# Tuning a minibinder against a PadR family regulator

The target is a PadR family transcriptional regulator from a Hydrogenedentes bacterium, or possibly one domain of it.

Target sequence: MNDPDTFNIDNWSTQLRKGLVEFCILNMLSQQELYGYDLVKRLTAQPGLAIADGSVYPLLSRMRKVGLVVTRLEESPNGPARKYYALTPEGRRCWAMMNAHWDELARGIESLRGNGTQPGAGP

The starting design, a 76-residue minibinder: SEKELYNLLLDDEILEILEERFSEEMKEFRAQMEERGVDLNNPEELEEAEEEMYDQFFDFFDEEYDRLEEALRRRQ

The two are predicted to dock like this:
Amino acid sequence: MNDPDTFNIDNWSTQLRKGLVEFCILNMLSQQELYGYDLVKRLTAQPGLAIADGSVYPLLSRMRKVGLVVTRLEESPNGPARKYYALTPEGRRCWAMMNAHWDELARGIESLRGNGTQPGAGP
Amino acid sequence: SEKELYNLLLDDEILEILEERFSEEMKEFRAQMEERGVDLNNPEELEEAEEEMYDQFFDFFDEEYDRLEEALRRRQ
């Protein structure tokens, strides 16, 4: 089915989601500090986003490395320490900038699609 | 800049490597749980095993990210 010389919708969708997963993580953490397990389970439970947990772990590591999140450990007597994630000040600035532009970005895209039943400005 | 573009491409390469690595770690996790007698068809036992795995994976992938970044910069 997938000819290597033709357009591959799975590749397009994968590239689109890479930026969206980070945006989703920032929005979840803007509301509260989260236990990492809960964060991954909630993200991957969103069927419309089709987020694989294999993409979330490395992304969280990058977000920590570049300073968007910090972690703290909570000791566990019966297993590995539990890691909690919170936004840094830089992470909160990124979150705010992304959200300030999100509605205009989505509206612009929907206006160019033209034939949809729900233009980007309306439900 | 050329340096900013290089860093972006390096980070993307690291993410791709680690995503593939996750698949191998999941195979090992399932094998280990079955050897311990965990019933992965029981939802409660599966959830407990997954939570343990996820907690171990956060530290593992943080360390692997740093290691790969160092190794790939040396390659260049």

The site on the target is mostly helical. Tyr37, Val40, Tyr57, Pro58 and Leu59 offer aromatic and nonpolar surface, while Lys41, Arg62, Arg64, Lys65 and Lys83 supply positive charge. The binder meets it with two helices.

All structures and outcomes here are computed, not measured, with effects judged by comparing predicted interfaces. Each trial modifies the baseline, meaning the best design so far, and is compared with it.

## Trial 1: F58T

Binder Phe58, in helix 2, rests against target Gly36, Tyr37, Val40, Tyr57, Leu60, Lys83 and Tyr85. What happens with a small threonine here?

Prediction: The substitution is expected to enhance affinity and joins the baseline. Thr58 touches only target Tyr57. Fewer contacts do not explain a gain, though the ring may have crowded the site.

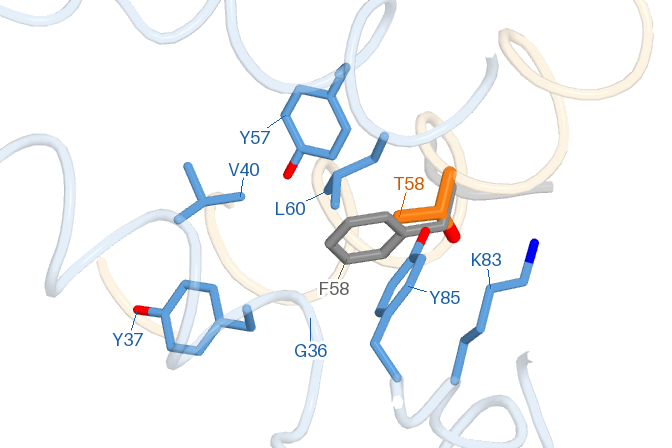
F58T with target residues including Tyr37, Tyr57 and Lys83, showing the old side chain in gray, the new in orange and the target's residues in blue. Each close-up shows one of several predicted models, with close polar atoms joined by dashes; a bond that most other predictions lack is treated as absent in the text.

## Trial 2: E51D/Y65F

In binder helix 2, Glu51 hydrogen-bonds to target Tyr35, touches Tyr37 and forms a salt bridge with Arg82. Binder Tyr65 lies against target Ser61, Arg62 and Lys65. What does trimming both side chains do?

Prediction: The pair is expected to reduce affinity sharply. Asp51 keeps its polar links but loses packing against the target tyrosines, and Phe65 leaves target Ser61. Binder Asp62 also loses its salt bridge to target Lys83. Either substitution could be responsible.

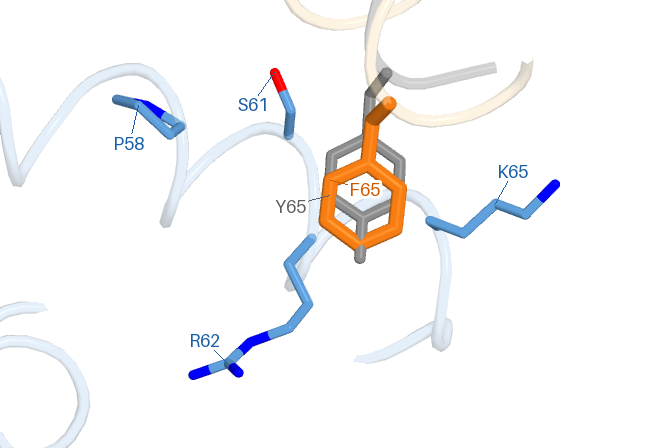
Y65F with target Pro58, Ser61, Arg62 and Lys65.

## Trial 3: D62H

Binder Asp62, in helix 2, hydrogen-bonds to target Ser61 and pairs with Arg64 and Lys83. How does histidine compare?

Prediction: Histidine is expected to reduce affinity greatly. The binder cannot be placed reliably, so its new contacts are unknown. A bulkier, mostly neutral ring probably cannot replace an acid between positive charges.

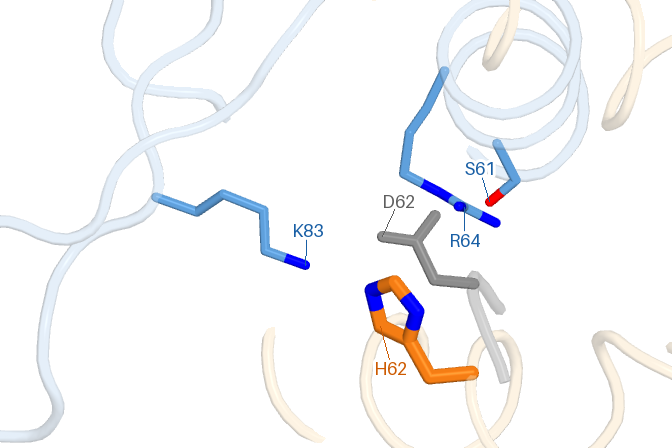
D62H, overlaid on the baseline's pose, with target Ser61, Arg64 and Lys83.

## Trial 4: F61Y

Binder Phe61, in helix 2, covers target Tyr57 and Pro58 and makes a backbone hydrogen bond to Ser61. Does adding a hydroxyl matter?

Prediction: Affinity is expected to stay about the same, and the baseline stands. Tyr61 makes the same contacts, suggesting that the shared ring does the work.

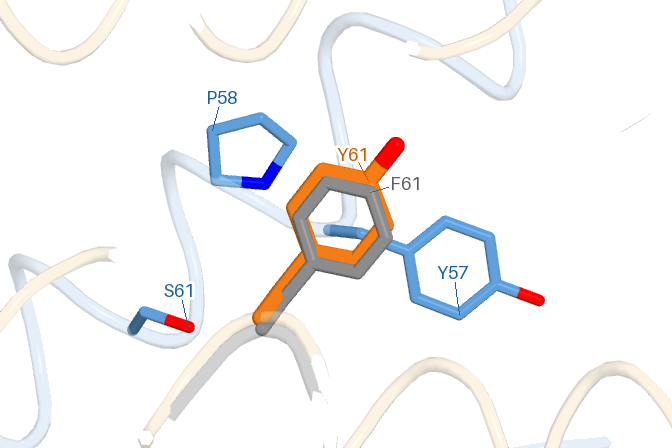
F61Y with target Tyr57, Pro58 and Ser61.

## Trial 5: F22I

Binder Phe22, in helix 1, meets target Asp53, Gly54 and Tyr57. What if branched isoleucine replaces the ring?

Prediction: This is expected to reduce affinity. Ile22 retains target Gly54 and Tyr57 but misses Asp53, so its shorter reach is the likely cost.

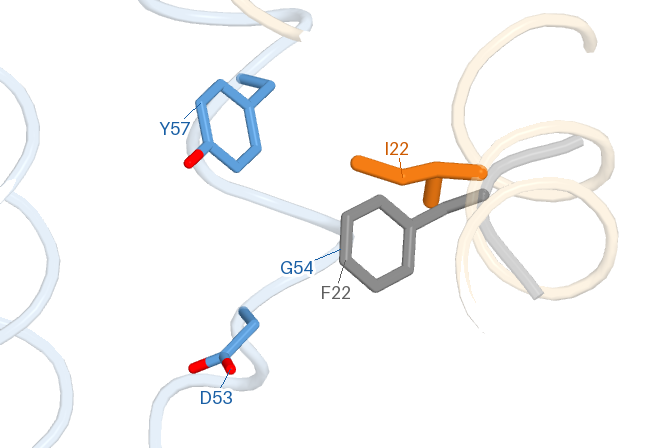
F22I with target Asp53, Gly54 and Tyr57.

## Trial 6: F61R/Y65F

Binder Phe61 sits on target Tyr57 and Pro58. A turn further along, binder Tyr65 touches target Ser61, Arg62 and Lys65. What follows from making the first positive and removing the second's hydroxyl?

Prediction: Together they are expected to reduce affinity substantially. The binder shifts: Arg61 keeps only target Tyr57, Phe65 leaves target Lys65, and helix 1 loses its hold on target Arg62. Arginine may suit this positive surface poorly, but its effect is not isolated.

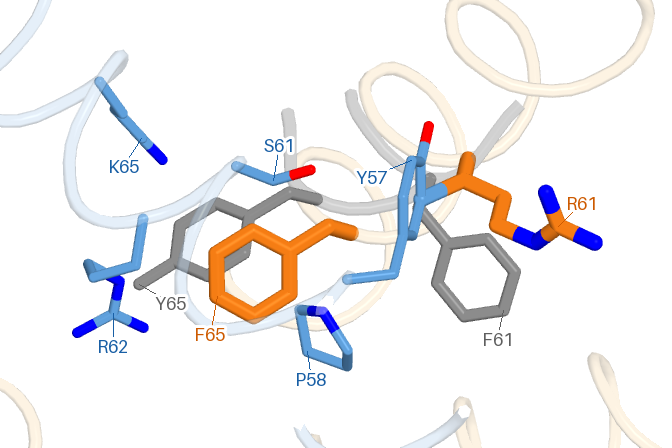
F61R/Y65F with target Tyr57, Pro58, Ser61, Arg62 and Lys65.

## Trial 7: D11Q/E51I

Binder Asp11, in helix 1, touches target Arg62, while binder Glu51 engages target Tyr35, Tyr37 and Arg82. What comes of replacing both acids with neutral residues?

Prediction: The pair is expected to enhance affinity, and both enter the baseline. Gln11 still touches target Arg62. Ile51 contacts only target Tyr37, which gains a hydrogen bond from binder Glu50. Nonpolar packing on that ring may help, although the credit cannot be divided.

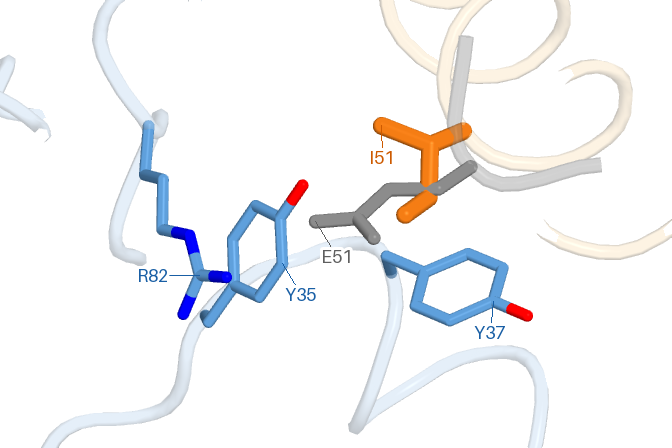
E51I with target Tyr35, Tyr37 and Arg82.

## Trial 8: Y54F

Binder Tyr54, in helix 2, now lies against target Gly36, Tyr37 and Tyr57. What happens without its hydroxyl?

Prediction: Removing it is expected to enhance affinity, so Y54F is carried forward. Phe54 keeps those partners and adds target Val40, while binder Thr58 gains a hydrogen bond to target Lys83. This patch probably prefers a fully nonpolar ring.

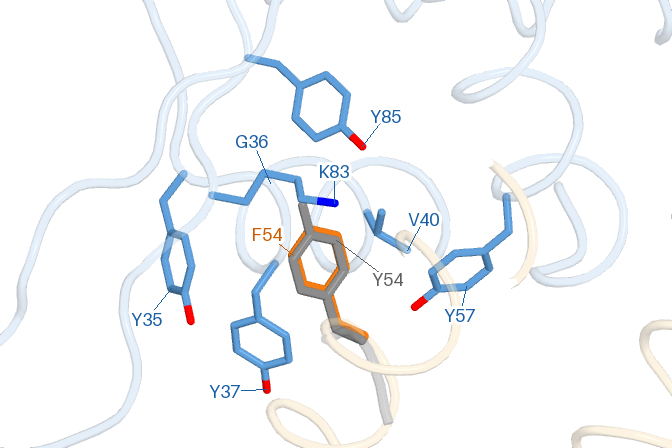
Y54F with target residues including Gly36, Tyr37, Val40 and Tyr57.

## Trial 9: E48L/I51Q

In binder helix 2, Glu48 has no lasting target contact and Ile51 rests on target Tyr37. How do leucine and glutamine fare in their places?

Prediction: They are expected to reduce affinity. Leu48 finds no steady partner, while Gln51 touches target Tyr37 and hydrogen-bonds to Tyr35. That bond may not repay the cost of taking a polar group out of water.

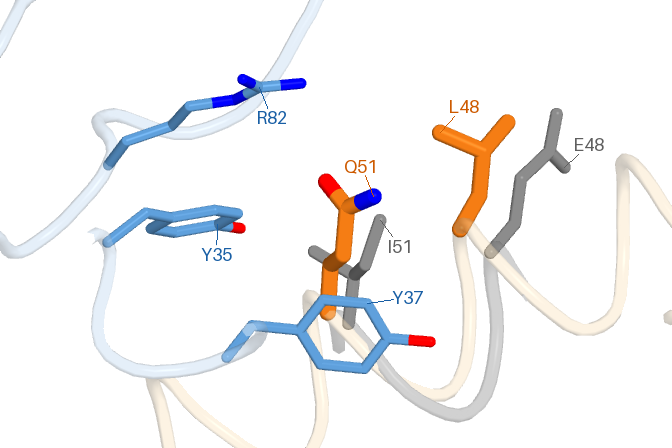
E48L/I51Q with target Tyr35, Tyr37 and Arg82.

## Trial 10: F57L

Binder Phe57, in helix 2, leans on target Tyr57. How does leucine, nonpolar but not aromatic, compare?

Prediction: Leucine is expected to reduce affinity. It still touches target Tyr57, so the difference may lie in the broader contact between aromatic rings.

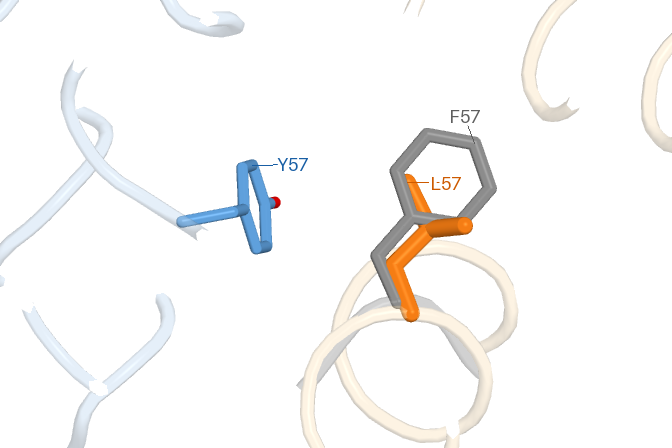
F57L with target Tyr57.

## Trial 11: D12E

Binder Asp12, in helix 1, forms a salt bridge with target Arg62. Does the acid's length matter?

Prediction: Little change in affinity is expected, and the baseline keeps aspartate. Glu12 makes the same bridge, suggesting that either length serves.

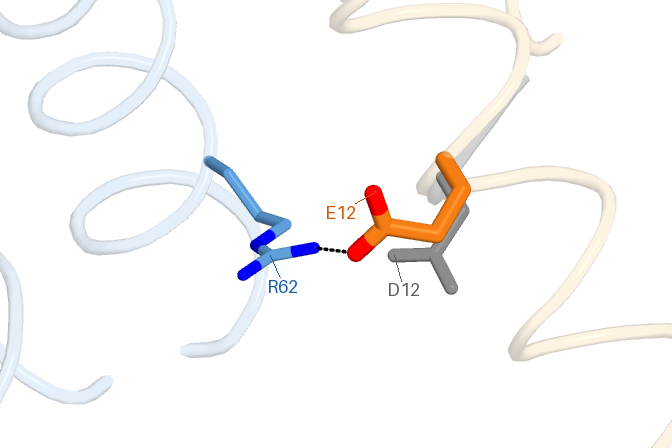
D12E with target Arg62.

## Trial 12: E48L

Binder Glu48 lacks a stable partner on the target. What does leucine do here on its own?

Prediction: Expected affinity is essentially unchanged, and the substitution is not kept. Leu48 also makes no lasting contact. This points to I51Q as the cause of the loss in trial 9.

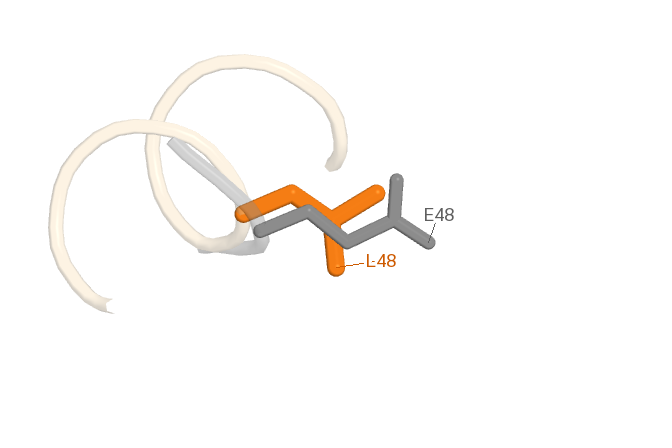
E48L, with no target residue near enough to draw.

## Trial 13: E45Q

Binder Glu45, in helix 2, does not consistently reach the target. What if its charge is removed?

Prediction: Affinity is expected to hold roughly level, leaving the baseline as it is. Gln45 likewise stays out of the interface, which probably explains why.

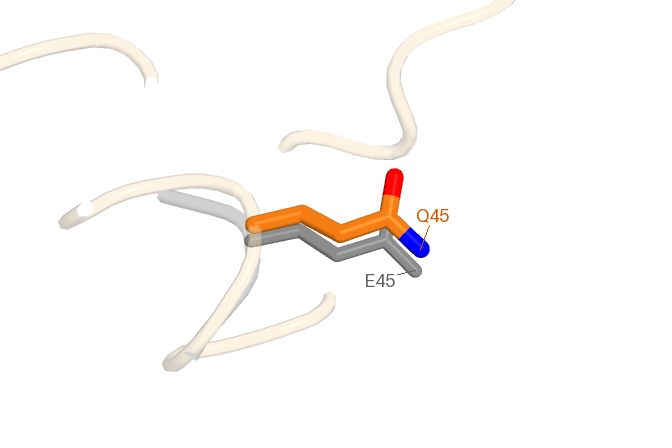
E45Q, with no target residue within drawing range.

## Trial 14: I51A/F57L

Binder Ile51 and Phe57 contact target Tyr37 and Tyr57, respectively. What happens when both shrink?

Prediction: The combination is expected to reduce affinity sharply. Both contacts persist, but binder Glu50 loses its salt bridge to target Lys41, and binder Phe61 its backbone hydrogen bond to target Ser61. The drop exceeds that of F57L alone, suggesting that alanine offers too little packing surface.

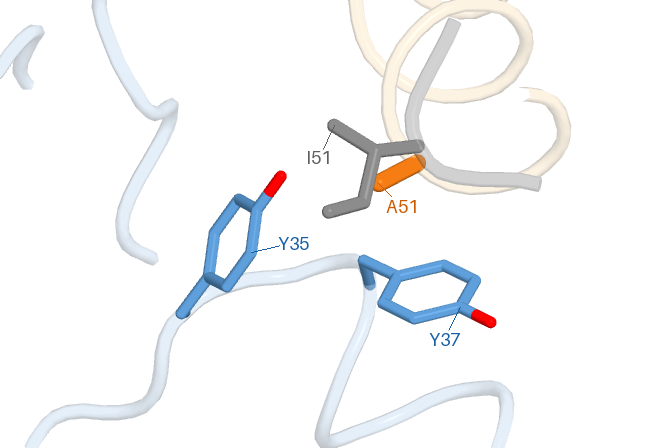
I51A with target Tyr35 and Tyr37.

## Trial 15: E47D/D55L

In binder helix 2, Glu47 touches target Tyr37, and Asp55 only grazes target Pro80 and Ala81. What do a shorter acid and a leucine bring?

Prediction: No clear shift in affinity is expected, and neither is kept. Asp47 nearly loses target Tyr37, while Leu55 settles against target Pro80. The effects may cancel, or both may be small.

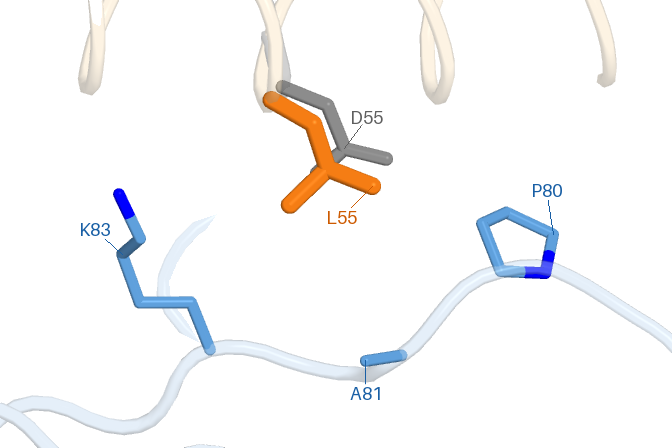
D55L with target Pro80, Ala81 and Lys83.

## Trial 16: M26F

Binder Met26, in helix 1, makes no persistent target contact. Does an aromatic ring change anything?

Prediction: Affinity is expected to remain similar, and methionine stays. Phe26 also finds no steady partner, so this position probably contributes little to the interface.

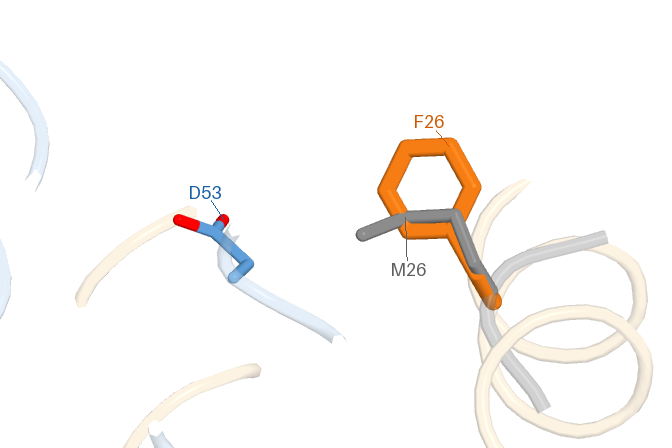
M26F with target Asp53.

## The resulting design

The best design carries D11Q/E51I/Y54F/F58T. These substitutions together are expected to enhance affinity greatly over the start, and the interface is predicted with confidence.

Final sequence: SEKELYNLLLQDEILEILEERFSEEMKEFRAQMEERGVDLNNPEELEEAEIEMFDQFTDFFDEEYDRLEEALRRRQ

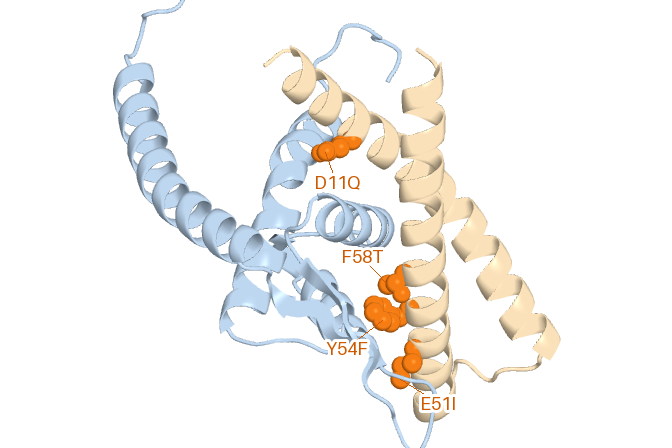
The final complex, with the target pale blue, the binder pale orange and the substituted side chains as orange spheres.

## What this target wants

The predictions favor an aromatic core: binder Phe22, Phe54, Phe57 and Phe61 gathered around target Tyr57. Binder position 54 prefers phenylalanine to tyrosine, whereas 61 accepts either. Beside this core, they favor small threonine over phenylalanine at 58, and nonpolar isoleucine at 51 against target Tyr37.

Around the core, binder acids meet the target's positive charges. Asp62, facing target Ser61 and Arg64, has the strongest support, and either acid at position 12 pairs with target Arg62. Binder Glu50, Asp59, Asp66 and Glu69 also form modelled salt bridges, though their importance is untested.

The predictions disfavor isoleucine at binder position 22, leucine at 57, histidine at 62, and probably glutamine or alanine at 51. E51D, F61R and Y65F warrant caution, although they appear only in pairs. Substitutions at 26, 45 and 48, which lack steady target contacts, are expected to matter little.